Q: The target is the bromodomain of human bromodomain-containing protein 9: NESTPIQQLLEHFLRQLQRKDPHGFFAFPVTDAIAPGYSMIIKHPMDFGTMKDKIVANEYKSVTEFKADFKLMCDNAMTYNRPDTVYYKLAKKILHAGFKMMSKQ

The starting design is an antibody Fv: VH: QVQLVQSGAEVKKPGSSVKVSCKASGGNFSKMELSWVRQAPGQGLEYLGWIKVIYGGAKYNEKFKGRVTITADKSTSTAYMELSSLRSEDTAVYYCARRLGGFGGSGSMDYWGQGTMVTVSS VL: DVVMTQSPLSLPVTLGQPASISCRSSQSLDEDDVFNSLYWFQQRPGQSPRRLIYKISKRDSGVPDRFSGSGSGTDFTLKISRVEAEDVGVYYCMQDGYFPITFGQGTKLEIK

Structure prediction before any mutation:
């Protein structure tokens, strides 16, 4: 019912991370309809929408758990997509920038 | 070939809501990504948010703090923008604009609707 | 939000002469450039905006070659080599490298 200090911090982080994804490539869960064979390759999907839901549900007990989901999301994109694709390049860019940003808190 | 045709001008009272439509033709609507932008009289352009039609999911500029809702109806190839709790400063021309899909395309806002004037006055 | 600052805001030009419009972003737009991060739009009187330039320097179909875009980092320029009467209007730069998408204030081009 109330927003805890960790929830407030993580919502701030999520907003800053999503700034770096202006077109919402990571905003929603990836489906096999959009990415053929995705569920056969990626066993633990993650996206910003799911991360938001987990914050609201108070599922993150630490910043470390949140960072792990963010890394998982980016790693999944770099696993499924070839290095010359835009999705791979965006994932690599925001992973680096996002960890740098979160380390300053 | 793509056309975005918007609904007609509206005059509204403060505190009410407005819902502007944007009907698309000449393309595959279900794969479209649409943005909404407004322009107050004599002013510049201000971004409201986007929708990805295939997901039915939208993202909003936090400046509007939950007053804006963007939706799409695949059966009529029409996107909608609803702005609630209207204020006089919401008086503006509201535009819809398309993004071509994928990064390999020509990027954002390559086609624009004709605009919809919304006037908020007491 | 990334602030886009245009100069000049008003640009009277003699017909047939060159024009140049500057756009500066508060954050670098070509750092690990993954997107078409910088755009130019033209809005003629009474009309919707029309995209002229995407990905800093690429002209849209039907845009005359007298329009050119250039720049990198935080500094970008739109040039018109020879201004024609049909070029009257307001020009906006826009970035989509960061959410929310933001526009410059606009530069009103007029014929002297």
């Amino acid at each position: 019912n109330e927003s805890t200090p960790i929830q407030q911090l993580l919502e701030h982080f999520l907003r800053q991370l999503q700034r770096k994804d202006p077109h919402g490539f990571f905003a929603f869960p990836v489906t096999d309809a959009i990415a053929p064979g995705y569920s056969m390759i990626i066993k633990h999907p993650m996206d910003f929408g799911t991360m938001k839901d987990k914050i609201v549900a108070n599922e993150y007990k630490s910043v470390t758990e949140f960072k792990a989901d963010f890394k998982l999301m980016c790693d999944n994109a770099m696993t499924y997509n070839r290095p010359d694709t835009v999705y791979y390049k965006l994932a690599k860019k925001i992973l680096h920038a996002g960890f740098k940003m979160m380390s300053k808190q | 070939q793509v056309q975005l045709v918007q609904s007609g001008a509206e005059v509204k009272k403060p505190g009410s809501s407005v819902k502007v439509s944007c009907k698309a033709s000449g393309g595959n609507f279900s794969k479209m990504e649409l943005s909404w932008v407004r322009q107050a009289p004599g002013q510049g352009l201000e971004y409201l948010g986007w929708i990805k039609v295939i997901y039915g999911g939208a993202k909003y500029n936090e400046k509007f703090k939950g007053r804006v809702t963007i939706t799409a109806d695949k059966s009529t190839s029409t996107a909608y923008m609803e702005l609630s709790s209207l204020r006089s400063e919401d008086t503006a021309v509201y535009y819809c604009a398309r993004r071509l899909g994928g990064f390999g395309g020509s990027g954002s806002m390559d086609y624009w609707g004709q605009g919809t004037m919304v006037t908020v006055s007491s | 939000d990334v602030v886009m600052t245009q100069s000049p805001l008003s640009l009277p030009v003699t017909l047939g002469q060159p024009a140049s419009i500057s756009c500066r972003s508060s954050q670098s737009l070509d750092e690990d450039d993954v997107f078409n991060s910088l755009y130019w739009f033209q809005q003629r009187p009474g009309q919707s905006p029309r995209r002229l330039i995407y990905k800093i320097s690429k002209r849209d179909s039907g845009v005359p070659d007298r329009f050119s875009g250039s720049g990198s980092g935080t500094d970008f320029t739109l040039k018109i080599s020879r201004v024609e009467a049909e070029d009257v209007g307001v020009y906006y730069c826009m970035q989509d490298g960061y959410f929310p998408i933001t526009f410059g204030q606009g530069t009103k081009l007029e014929i002297k």

How does it sit?

A: Every structure and outcome here is computed, with nothing measured in the lab. Numbering runs sequentially along each chain.

Heavy-chain W50, K52 and Y55 cover target F28, while heavy-chain R99 and light-chain D96 hydrogen-bond to target H23 in the same loop. The light-chain loops also reach the target's helices at R19 and from V86 to K93.

Q: What does F to D at heavy-chain position 103 do?

A: It is predicted to be neutral. This CDR-H3 ring rests on target V86, which aspartate only grazes. A new backbone hydrogen bond from heavy-chain G102 to target Y87 may compensate.

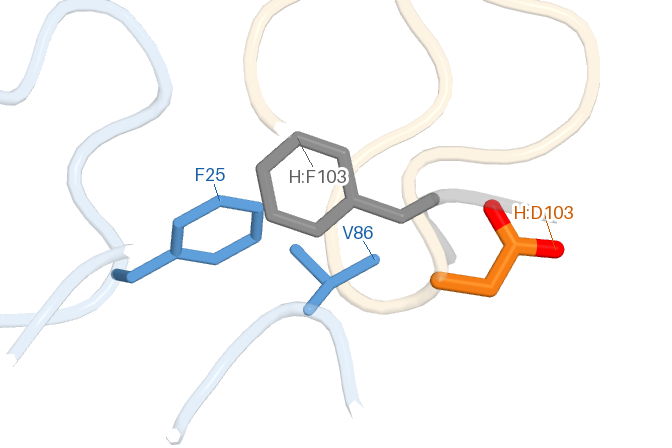
Heavy-chain F to D at position 103 near target F25 and V86, with the old side chain gray, the new orange and target residues blue. In every panel, a dashed line is a polar contact in that particular model; the discussion ignores those that don't recur across predictions.

Q: Suppose that edit joins heavy-chain Y to F at 55, light-chain F to Y at 35 and light-chain Y to L at 98?

A: Predicted binding is about level, so the start remains the current lead. Heavy-chain F55 keeps target F28 and I34. Light-chain Y35 leaves target F25 but hydrogen-bonds to the L90 backbone, and light-chain L98 reaches target K20 as well as R19.

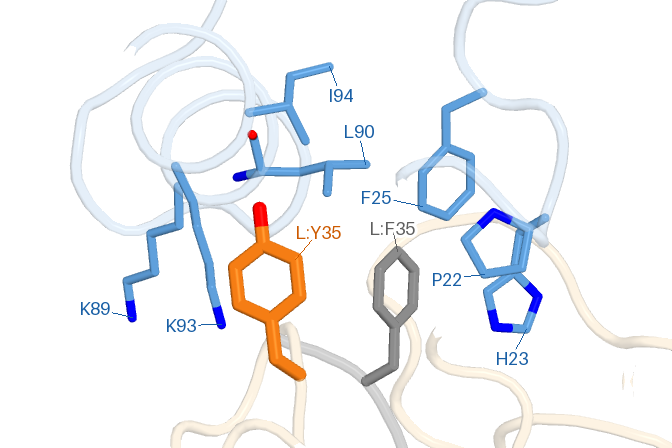
Light-chain F to Y at position 35, with target F25, L90 and K93.

Q: And S to G at heavy-chain position 108?

A: The prediction is neutral. Serine only brushes target H23, so there is probably little to lose.

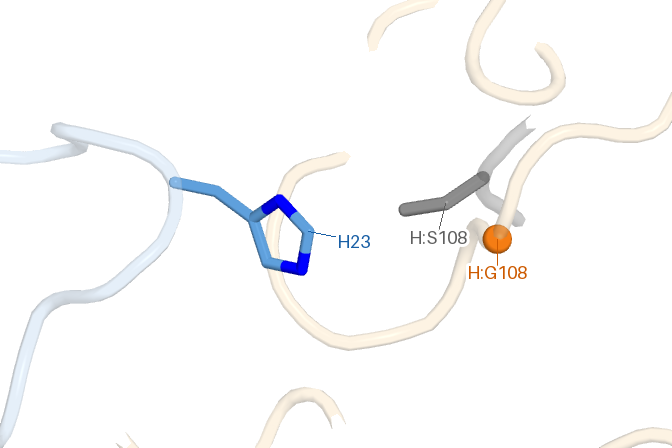
Heavy-chain S to G at position 108, with target H23.

Q: How about heavy-chain K to L at 52 and G to Y at 104, with light-chain Y to L at 98 and F to W at 99?

A: This mutant is predicted to bind far worse and cannot be placed reliably. In the current lead, heavy-chain K52 hydrogen-bonds to the target's H23 backbone and lies against G24 and F28. Leucine's side chain cannot make that bond, but any of the edits could contribute.

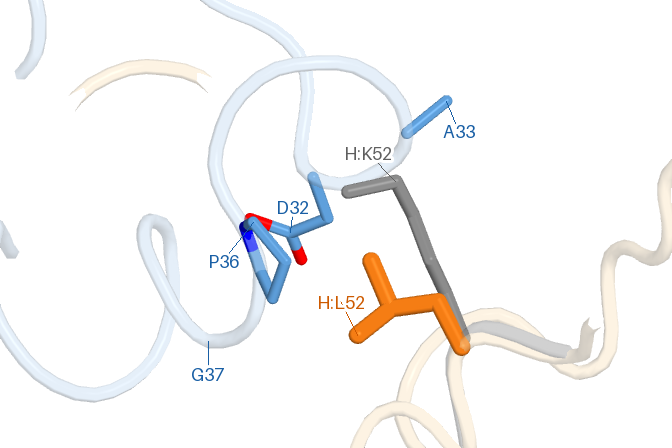
Heavy-chain K to L at position 52, the old binder overlaid on the new pose, with target D32, A33 and P36.

Q: What about D to Y at light-chain position 96?

A: The predicted loss is large, with no trustworthy pose. This CDR-L3 aspartate hydrogen-bonds to target H23, and a bulky, uncharged ring probably cannot take its place.

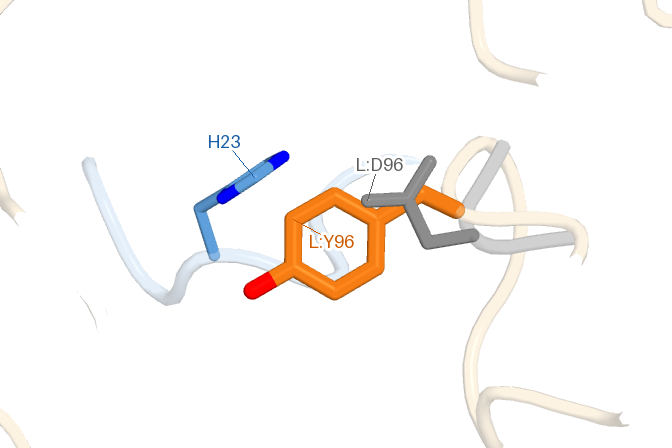
Light-chain D to Y at position 96, with target H23.

Q: And I to L at light-chain position 101?

A: Predicted binding is stronger, and this mutant becomes the current lead. A glancing contact shifts from target H23 to P22, which hardly explains the gain.

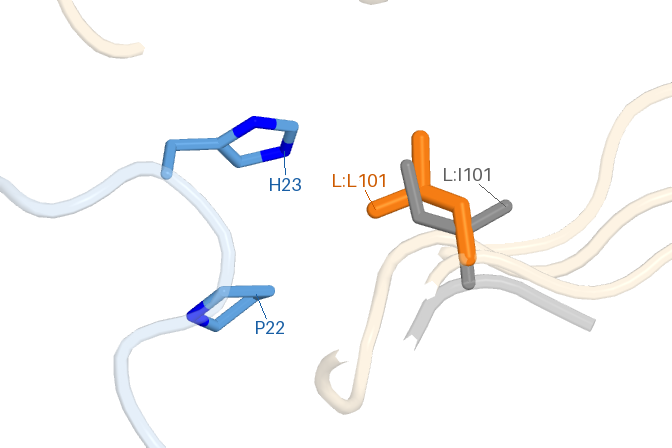
Light-chain I to L at position 101, with target P22 and H23.

Q: What does Y to F at heavy-chain position 55 do alone?

A: It is predicted to be neutral and is not kept. Either ring in this CDR-H2 position sits against target F28 and I34, suggesting the hydroxyl matters little.

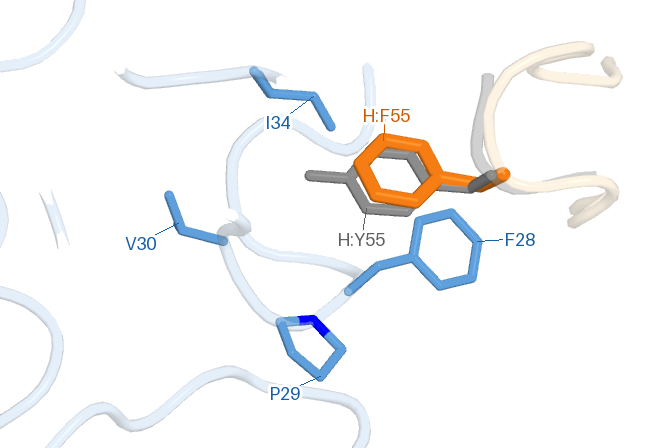
Heavy-chain Y to F at position 55, with target F28 and I34.

Q: And F to D at light-chain position 35?

A: That is predicted to be deleterious. The CDR-L1 ring lies against target K89 and L90, whereas aspartate forms a salt bridge with K93. The charge pair apparently does not repay the lost nonpolar packing.

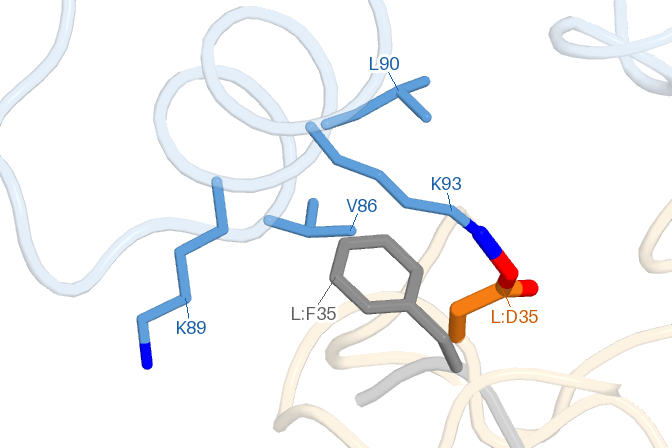
Light-chain F to D at position 35, with target K89, L90 and K93.

Q: What if F to D at heavy-chain position 103 is made on the current lead?

A: Now predicted binding is far weaker, and the pose is uncertain. Here the ring touches target F25 and L90 as well as V86, which may be why an edit tolerated earlier costs so much.

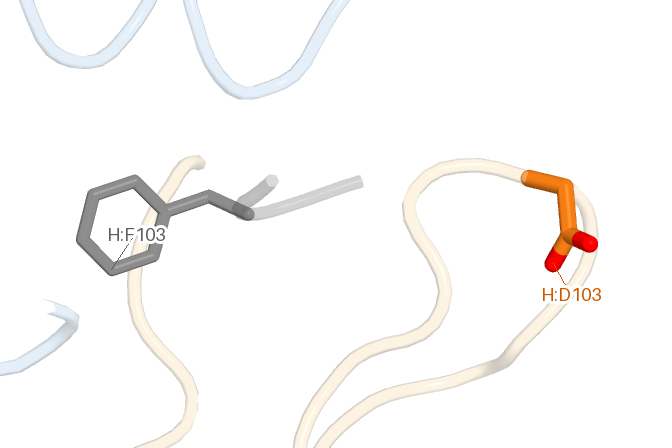
Heavy-chain F to D at position 103, the old binder overlaid on the new pose, with no target residue near enough to draw.

Q: And G to Y at heavy-chain position 104?

A: Predicted binding hardly moves, so glycine stays. Tyrosine adds packing against target V86 and Y87 and a hydrogen bond to the V86 backbone, but heavy-chain F103 loses target F25, perhaps offsetting this.

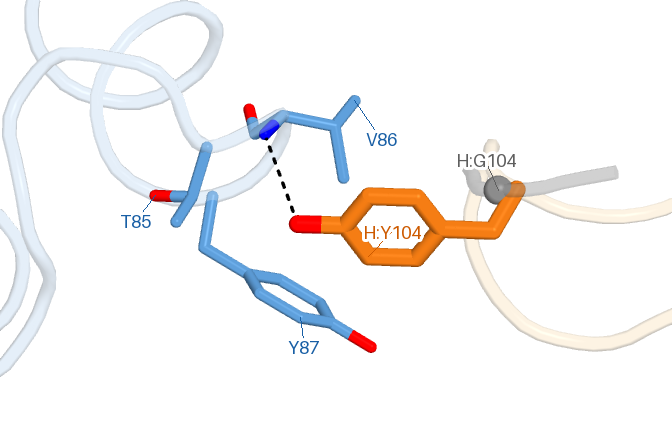
Heavy-chain G to Y at position 104, with target V86 and Y87.

Q: What about G to E at light-chain position 97?

A: It ties with the current lead by the score and is dropped. Glycine skims target R19 and P22. Glutamate pairs with target K93 while light-chain D30 lets go of it, so one salt bridge seems to replace another.

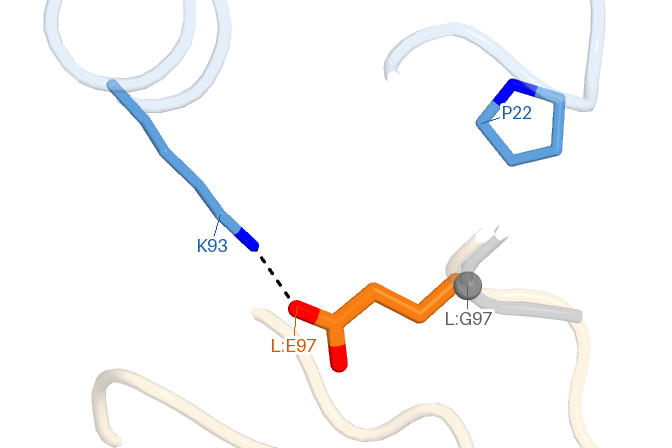
Light-chain G to E at position 97, with target P22 and K93.

Q: How do heavy-chain F to Y at 103 and light-chain F to D at 35 fare together?

A: They bring a large predicted loss and no dependable pose. Both original rings touch target L90, so a shared nonpolar patch may be disrupted. The aspartate is already unfavorable alone, and the tyrosine's share is unknown.

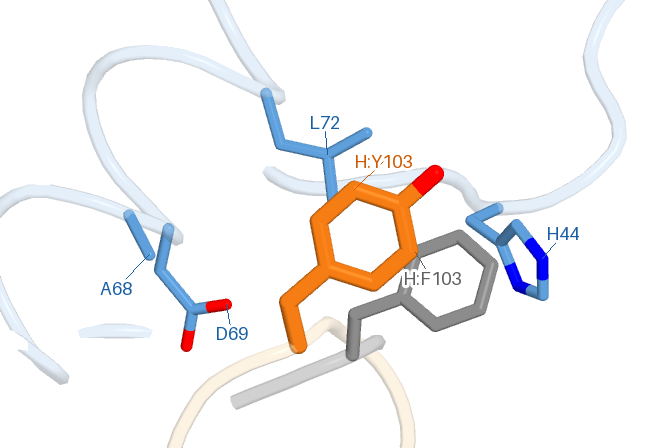
Heavy-chain F to Y at position 103, the old binder overlaid on the new pose, with target H44, D69 and L72.

Q: And F to W at light-chain position 99 by itself?

A: It is predicted to be beneficial and joins the current lead. Tryptophan preserves the backbone hydrogen bond with target R19 and the contact with P22, and its larger ring also lies against R19, a plausible source of the gain. Light-chain Q27 picks up a hydrogen bond to that arginine too.

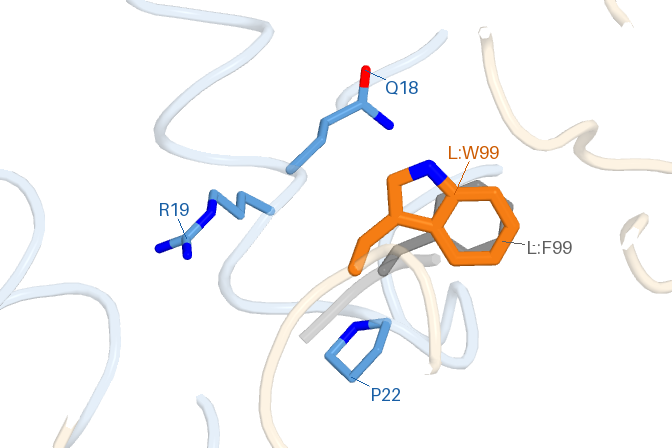
Light-chain F to W at position 99, with target R19 and P22.

Q: What about heavy-chain Y to F at 55 with light-chain E to D at 31?

A: The pair is predicted to be neutral, and neither is kept. The ring still meets target F28 and I34, and neither acid holds a lasting target contact.

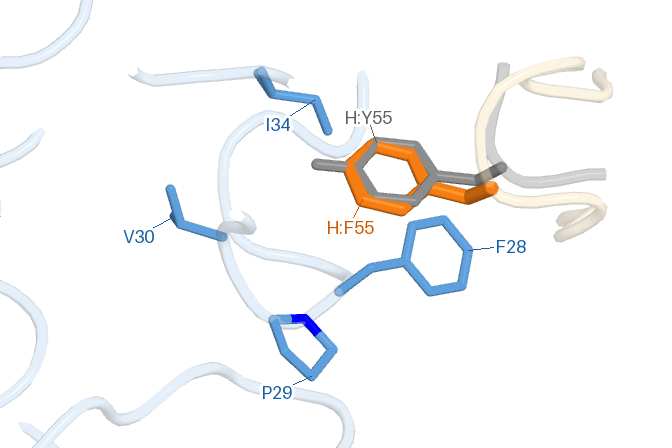
Heavy-chain Y to F at position 55, with target F28, P29 and I34.

Q: And heavy-chain G to F at 105 and S to A at 108, with light-chain F to Y at 35 and Y to L at 98?

A: This mutant is predicted to bind better and becomes the current lead. Heavy-chain F105 covers target H23, F25 and V86, where glycine has no stable contact, while heavy-chain A108 gives up serine's hydrogen bond to H23. Light-chain position 35 shifts from target L90 and K93 to H23 and F25, and light-chain L98 adds target K20. More ring packing may help, but no single edit can take the credit.

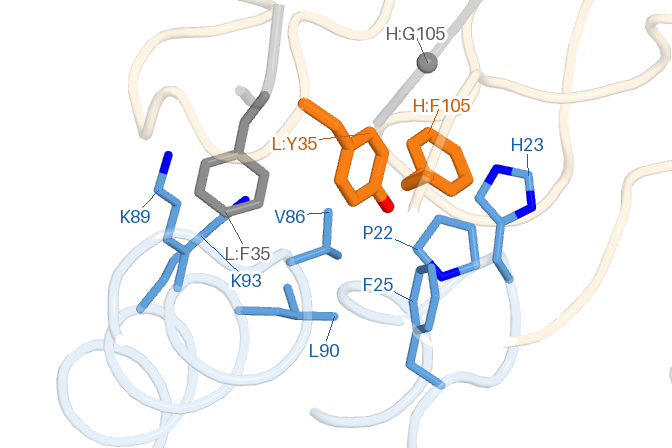
Light-chain F to Y at position 35 and heavy-chain G to F at position 105, with target H23, F25 and V86.

Q: What about heavy-chain I to V at 54 with light-chain Q to E at 27?

A: There is a slight predicted gain, and both carry forward. Valine keeps the contact with target I34, while glutamate turns a faint touch on target R19 into a salt bridge. That bridge is the likelier cause, though the edits are not separated.

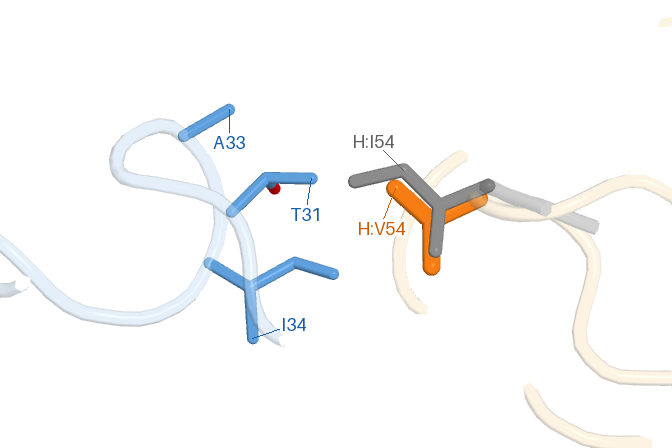
Heavy-chain I to V at position 54, with target T31, A33 and I34.

Q: Which design is best overall?

A: That mutant, far superior to the start by the score, with a confidently modelled interface: VH: QVQLVQSGAEVKKPGSSVKVSCKASGGNFSKMELSWVRQAPGQGLEYLGWIKVVYGGAKYNEKFKGRVTITADKSTSTAYMELSSLRSEDTAVYYCARRLGGFGFSGAMDYWGQGTMVTVSS VL: DVVMTQSPLSLPVTLGQPASISCRSSESLDEDDVYNSLYWFQQRPGQSPRRLIYKISKRDSGVPDRFSGSGSGTDFTLKISRVEAEDVGVYYCMQDGLWPLTFGQGTKLEIK

It carries heavy-chain V54, F105 and A108, and light-chain E27, Y35, L98, W99 and L101.

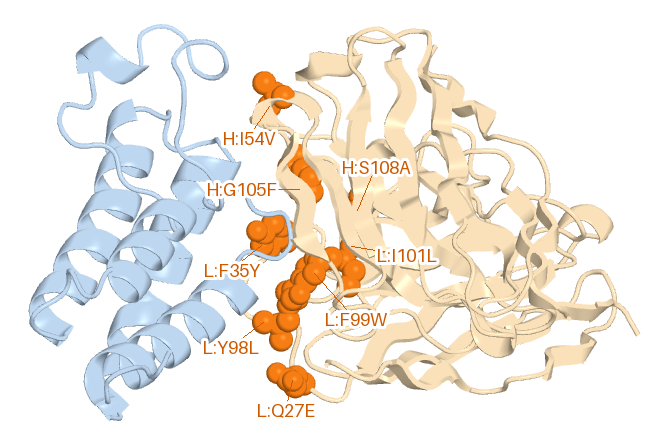
The final complex, target pale blue and binder pale orange, with side chains that differ from the start as orange spheres.

Q: What does this target want from a binder?

A: The predictions favor surrounding target H23 with hydrogen-bond partners, heavy-chain K52 and R99 and light-chain D96, and with rings, heavy-chain W50 and F105 and light-chain Y35. Target F28 and I34 suit an aromatic at heavy-chain 55, beside an aliphatic at 54. Target R19 suits tryptophan at light-chain 99 and probably an acid at 27, while light-chain D32 pairs with target K93.

They disfavor tyrosine at light-chain 96, aspartate in place of a well-packed ring and, less certainly, losing heavy-chain K52. A new salt bridge to target K93 brings no predicted gain when it displaces packing or another bridge.